The target is an ANTAR domain-containing protein from Nocardiaceae, possibly just one domain of it. The site is mostly helical, with a leucine-rich stretch followed by a more charged region.

Target sequence: MMNAAIQVQNARALDNAVQLTEQLEKALGSRAAIDQAIGILISRTGCSDAEGYDTLRSIGRTEQKRTAVVAQAMVAESRNAARPRHRHTWIG

Starting minibinder, 86 residues: MPEPTRRALRVRQELIDQLKRSLRRLEADPGASPERIEKLRREIAGLEEQRRAIIAQARNPGLGLTLTVSLDDDDGSVIVTIRPAA

Folding the sequences together gives this model.
Amino acid sequence: MMNAAIQVQNARALDNAVQLTEQLEKALGSRAAIDQAIGILISRTGCSDAEGYDTLRSIGRTEQKRTAVVAQAMVAESRNAARPRHRHTWIG
Amino acid sequence: MPEPTRRALRVRQELIDQLKRSLRRLEADPGASPERIEKLRREIAGLEEQRRAIIAQARNPGLGLTLTVSLDDDDGSVIVTIRPAA
Repeated sequence: MMNAAIQVQNARALDNAVQLTEQLEKALGSRAAIDQAIGILISRTGCSDAEGYDTLRSIGRTEQKRTAVVAQAMVAESRNAARPRHRHTWIG
Repeated sequence: MPEPTRRALRVRQELIDQLKRSLRRLEADPGASPERIEKLRREIAGLEEQRRAIIAQARNPGLGLTLTVSLDDDDGSVIVTIRPAA
């Protein structure tokens, strides 16, 4: 039992490395979007970096969305030069 | 070194570089939370340790290291660990 778990764990170590790499690639993109969204909030409201981050988290909890998803939407809306018709709550 | 291993190292380095830029920005912000700064430093250190473990495992395939990643959806943090398989 333990020997079979060790052999499976070694074969799964390559799978885990690939899976972890994909998760980290998503984290890289998510962090970039969050940073950009915080910049938008700072520019529009004059908040601090920490306040912008907390605002994104609050929106995510209210809308049951991950912070990165909220951030990505905010960045996309900013690029569209903004006629947002979303059900999301925005602070402009 | 195999292609998936090279990619695993590269992505971790890119994330480390991005986190270091975020850390510098937070350190320059008087309103930044010291707790958030310390958390970023730990995330960077954990990723650096994972890069070293991947290199060690590539040189010694019998090493059998187990890598883990935990993503915190609330603050976007990346918590990584390394454990021996045996």

All structures and binding effects here are computed, and only experiments could confirm them. Each mutant is built on the best design so far, called the template. Target residues are always marked as such, and all others belong to the binder.

## Mutant 1: positions 14, 26 and 43

Aspartate in place of Glu14, tyrosine in place of Leu26 and phenylalanine in place of Glu43 are predicted to render the binder far less potent. No reliable pose emerges, so new contacts are unknown. Removing Glu43's salt bridge to target Arg31 and adding bulk beside target Asp49 are both plausible causes.

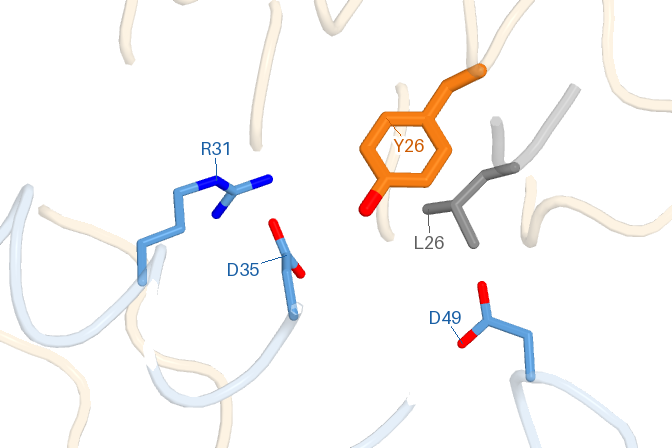
Tyrosine in place of Leu26 near target Arg31, Asp35 and Asp49, with the old side chain gray, the new one orange and target residues blue. Here and below, any dashes link polar atoms that lie close in one sampled model; the text follows the consensus of the predictions, so the two can differ.

## Mutant 2: position 26

Against the template, alanine in place of Leu26 is predicted to make a better binder. Leucine rests against target Asp49, whereas alanine hardly reaches it. Neighbouring Arg25 gains contacts with target Ile38 and the backbone of target Asp35, suggesting that trimming lets the helix settle. This becomes the template.

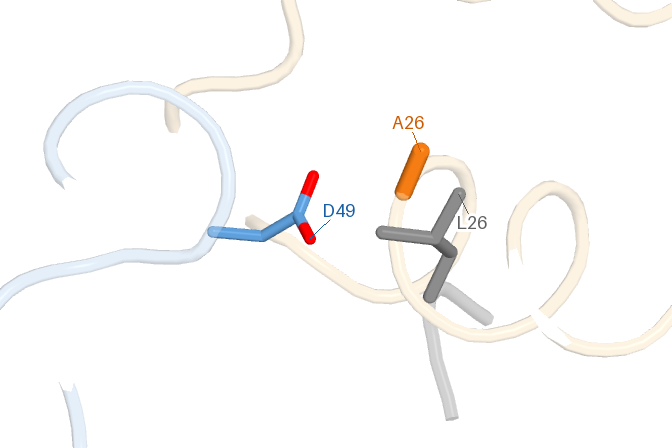
Alanine in place of Leu26, beside target Asp49.

## Mutant 3: position 33

For threonine in place of Ser33, the model expects binding to fall. This loop serine grazes target Ala50, while threonine finds no lasting contact. Leu15 and Arg25 lose some packing, so the effect may be indirect.

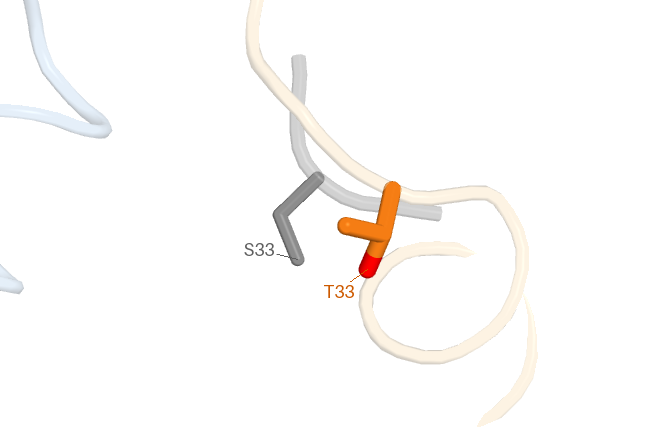
Threonine in place of Ser33, with no target residue near enough to draw.

## Mutant 4: position 66

Introduced into the first strand, arginine in place of Thr66 roughly conserves predicted affinity. Both side chains only brush target Asn16, and the added charge finds no partner.

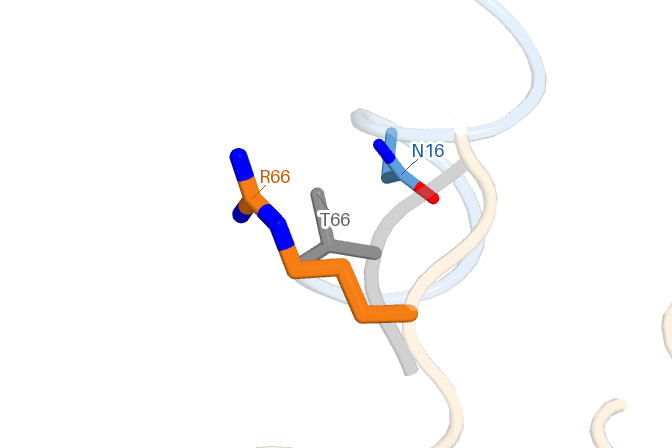
Arginine in place of Thr66, near target Asn16.

## Mutant 5: positions 69, 76 and 77

As for isoleucine in place of Val69 with aspartates in place of Gly76 and Ser77, the modelled binding is far looser. Isoleucine retains valine's contacts with target Leu20 and Leu24, but position 76 loses its backbone hydrogen bond to target Arg31. Glycine may permit a strand geometry that aspartate resists, though no mutation is isolated here.

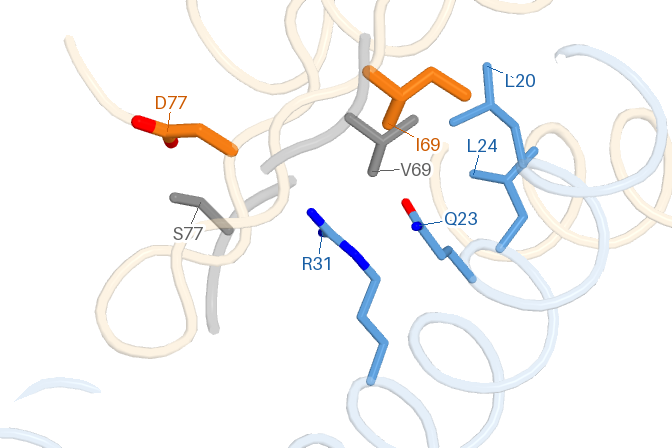
Isoleucine in place of Val69 and aspartate in place of Ser77, with target Leu20, Gln23, Leu24 and Arg31.

## Mutant 6: positions 5, 66 and 67

With isoleucine in place of Thr5, arginine in place of Thr66 and histidine in place of Leu67, the binder is expected to hold on more tightly than the template. Position 67 trades contacts with target Asn16 and Ala17 for packing against target Leu20, and Asp74 gains a salt bridge to target Arg57. Ile5 makes little contact and Arg66 alone is neutral, but the credit cannot be assigned. All three carry forward.

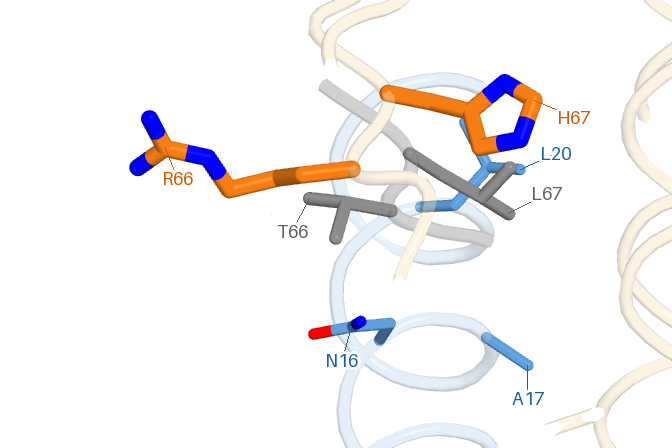
Histidine in place of Leu67 and arginine in place of Thr66, with target Asn16, Ala17 and Leu20.

## Mutant 7: position 4

Tryptophan in place of Pro4 is predicted to render the binder far less potent. At the start of the first helix, it keeps contact with target Val18 but exchanges target Leu14 for target Ala11. Distant Arg25 and Asp74 each lose a polar contact, so the large ring may shift the whole binder.

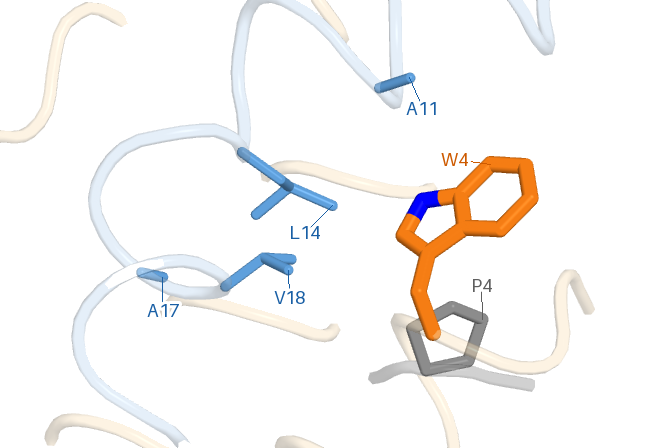
Tryptophan in place of Pro4, with target Ala11, Leu14, Ala17 and Val18.

## Mutant 8: position 71

Against the template, phenylalanine in place of Leu71 is predicted to leave a much poorer binder. This strand leucine nestles against target Ala27, Ser30 and Arg31, while phenylalanine keeps only the alanine contact. Leu15 also loses packing there, suggesting that the rigid ring fits badly.

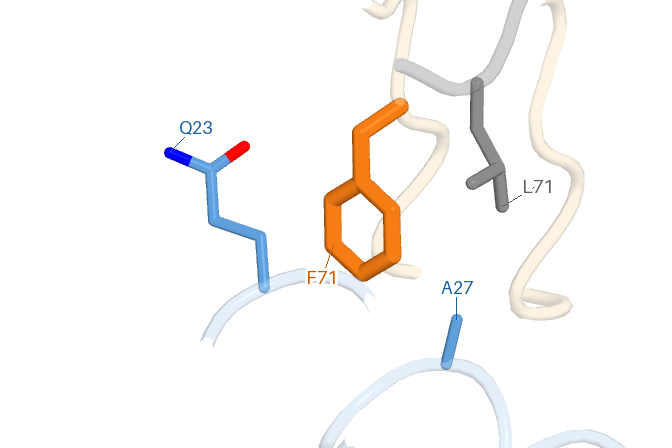
Phenylalanine in place of Leu71 near target Gln23 and Ala27, with the old binder overlaid on the new pose.

## Mutant 9: positions 4, 5 and 50

For isoleucine in place of Pro4, valine in place of Ile5 and aspartate in place of Gln50, the model expects binding to fall. Position 4 loses target Leu14, Val5 only skims it, and Asp50 puts a charge near hydrophobic target Leu24. Any of these could contribute.

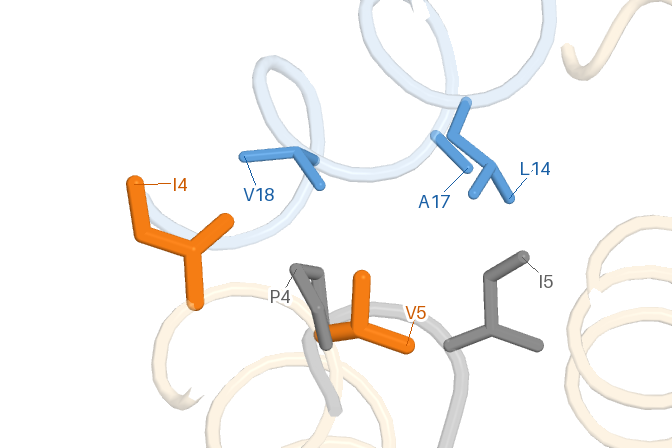
Isoleucine in place of Pro4 and valine in place of Ile5, with target Leu14, Ala17 and Val18.

## Mutant 10: position 74

Introduced into the loop between the strands, glutamate in place of Asp74 severely compromises computed affinity. Aspartate pairs with both target Arg57 and Arg61. Glutamate keeps only the first, although it adds a backbone hydrogen bond with target Thr67. The extra methylene probably misplaces the charge.

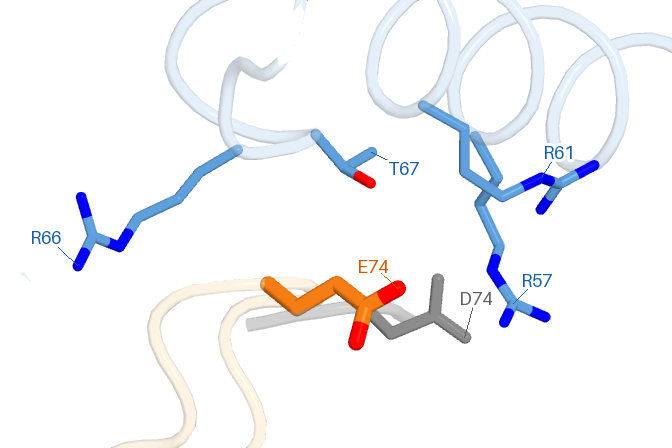
Glutamate in place of Asp74, with target Arg57, Arg61, Arg66 and Thr67.

## Mutant 11: position 12

As for glutamine in place of Arg12, the modelled binding is tighter. Both lie against target Leu24, and His67 gains a backbone hydrogen bond to target Asn16. A neutral side chain may suit that hydrophobic patch better than an unpaired charge. This becomes the template.

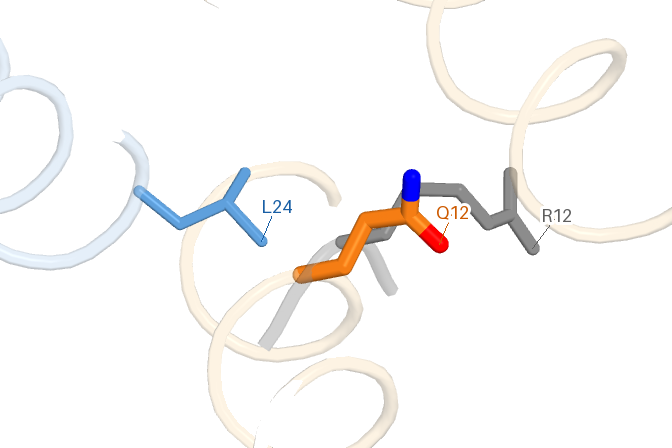
Glutamine in place of Arg12, beside target Leu24.

## Mutant 12: positions 8, 14 and 15

With threonine in place of Ala8, methionine in place of Glu14 and phenylalanine in place of Leu15, the binder is expected to hold on more loosely. Threonine adds hydrogen bonds and phenylalanine keeps leucine's partners, but methionine largely leaves target Leu28. Gln18 and Val78 also stop packing against target Arg31, and these losses may outweigh the gains.

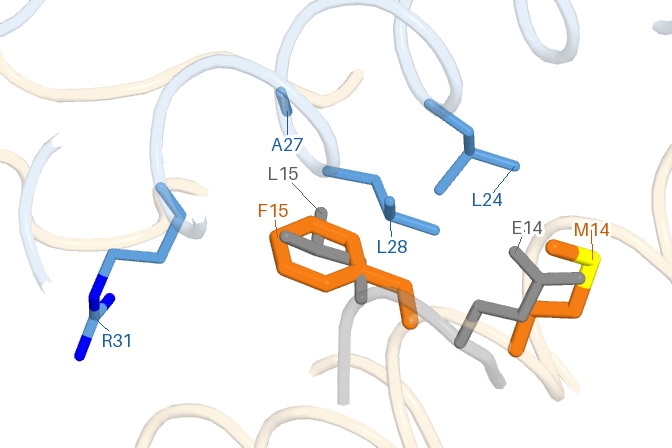
Phenylalanine in place of Leu15 and methionine in place of Glu14, with target Leu24, Ala27, Leu28 and Arg31.

## Mutant 13: position 11

Lysine in place of Val11 is predicted to leave the binder about equally potent. Both contact target Leu24 and Glu25, so lysine's hydrocarbon stem presumably stands in for valine. The template keeps valine.

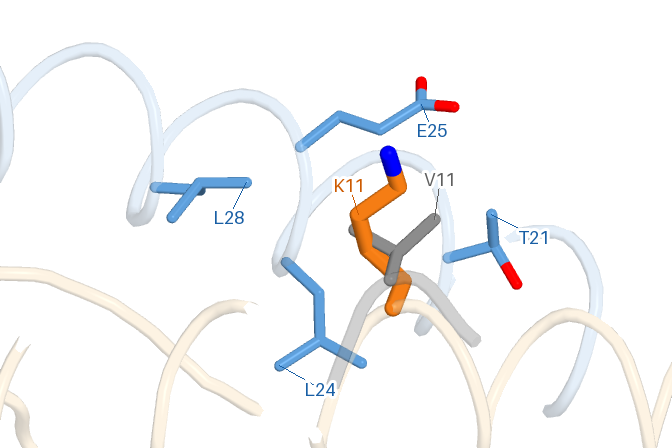
Lysine in place of Val11, with target Thr21, Leu24, Glu25 and Leu28.

## Mutant 14: position 36

Against the template, glutamine in place of Arg36 is predicted to make a poorer binder. From the second helix, arginine forms a salt bridge with target Asp49 and leans on target Tyr53. Glutamine holds neither, probably for lack of charge and reach.

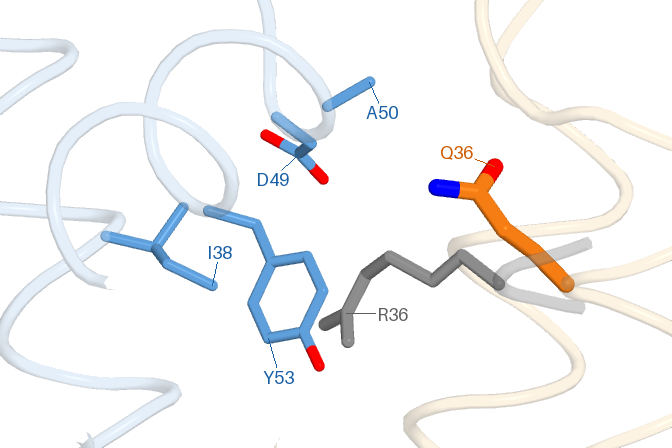
Glutamine in place of Arg36, with target Ile38, Asp49, Ala50 and Tyr53.

## Mutant 15: position 31

For alanine in place of Gly31, the model expects binding to hold. Either loop residue only grazes target Ser48 and Ala50, apparently leaving the methyl little to do.

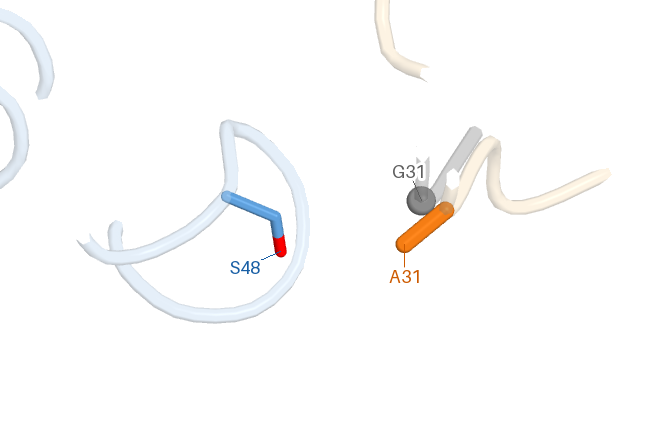
Alanine in place of Gly31, near target Ser48.

## Mutant 16: position 7

Introduced into the first helix, histidine in place of Arg7 roughly conserves predicted affinity. Packing against target Thr21 survives, while the salt bridge to target Glu25 disappears, suggesting that this bridge contributes little.

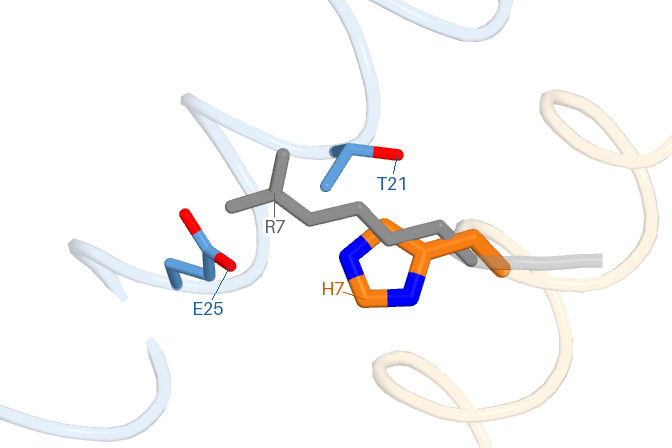
Histidine in place of Arg7, with target Thr21 and Glu25.

## Mutant 17: position 26

As for glycine in place of Ala26, the modelled binding is much like the template's. Neither has much contact with target Asp49, which fits the idea that smallness matters here.

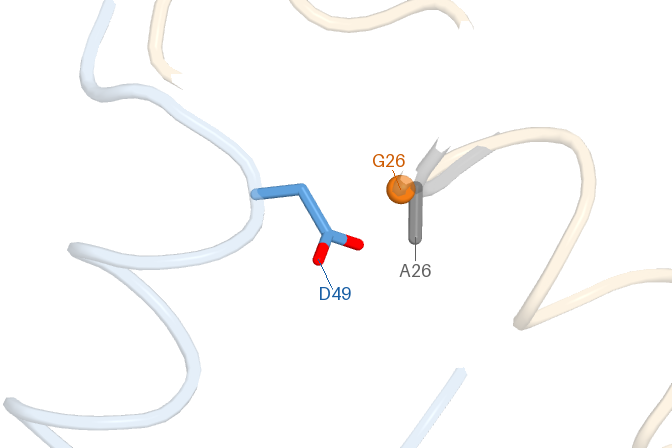
Glycine in place of Ala26, beside target Asp49.

## Mutant 18: position 67

With phenylalanine in place of His67, the binder is expected to hold on about as tightly. The backbone hydrogen bond to target Asn16 and packing against target Leu20 both persist, so histidine's ring nitrogens seem dispensable.

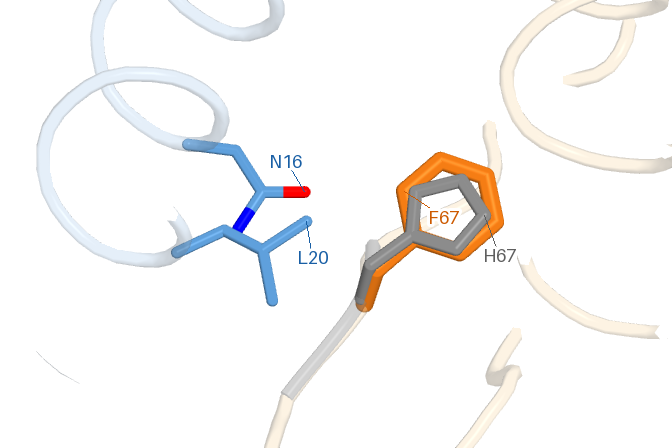
Phenylalanine in place of His67, with target Asn16 and Leu20.

## Mutant 19: positions 5, 12 and 26

Threonine in place of Ile5, arginine in place of Gln12 and leucine in place of Ala26, all starting residues, are predicted to render the binder far less potent. Position 5 loses its packing against target Leu14, while Leu26 hardly meets target Asp49. Arg12 gains hydrogen bonds to target Ala17 and Thr21, apparently without compensating. This agrees with the single mutants at 12 and 26, but leaves position 5's share unknown.

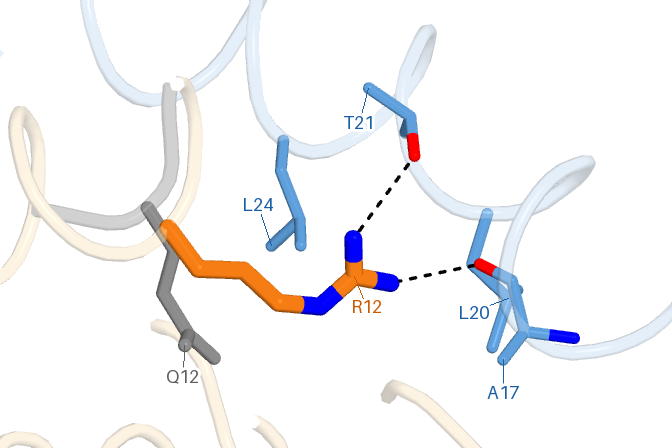
Arginine in place of Gln12, with target Ala17, Leu20, Thr21 and Leu24.

## What this target wants

The best design is mutant 11, predicted to bind far better than the start. It carries Ile5, Gln12, Ala26, Arg66 and His67.

Final sequence: MPEPIRRALRVQQELIDQLKRSLRRAEADPGASPERIEKLRREIAGLEEQRRAIIAQARNPGLGLRHTVSLDDDDGSVIVTIRPAA

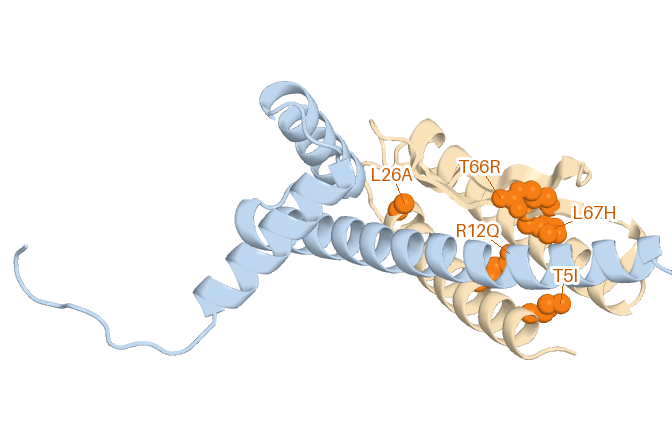
The final complex, with the target pale blue, the binder pale orange and side chains that differ from the start as orange spheres.

Along the target's hydrophobic stretch, the predictions favor closely fitted side chains: Pro4 and Ile5 against target Leu14, histidine or phenylalanine at 67 against target Leu20, neutral Gln12 against target Leu24, and Leu15 and Leu71 around target Ala27 and Arg31.

In the charged region, they favor Arg36 facing target Asp49, a short Asp74 between target Arg57 and Arg61, and a small residue at 26. Arg25 bridges target Asp35 and Asp49, while Glu43 and Gly76 engage target Arg31. These three look worth keeping, though none is tested alone.

Positions 7, 11, 31 and 66 tolerate the replacements tried. The predictions argue against large aromatics at 4 or 71, threonine at 33, a longer acid at 74 and loss of the charge at 36.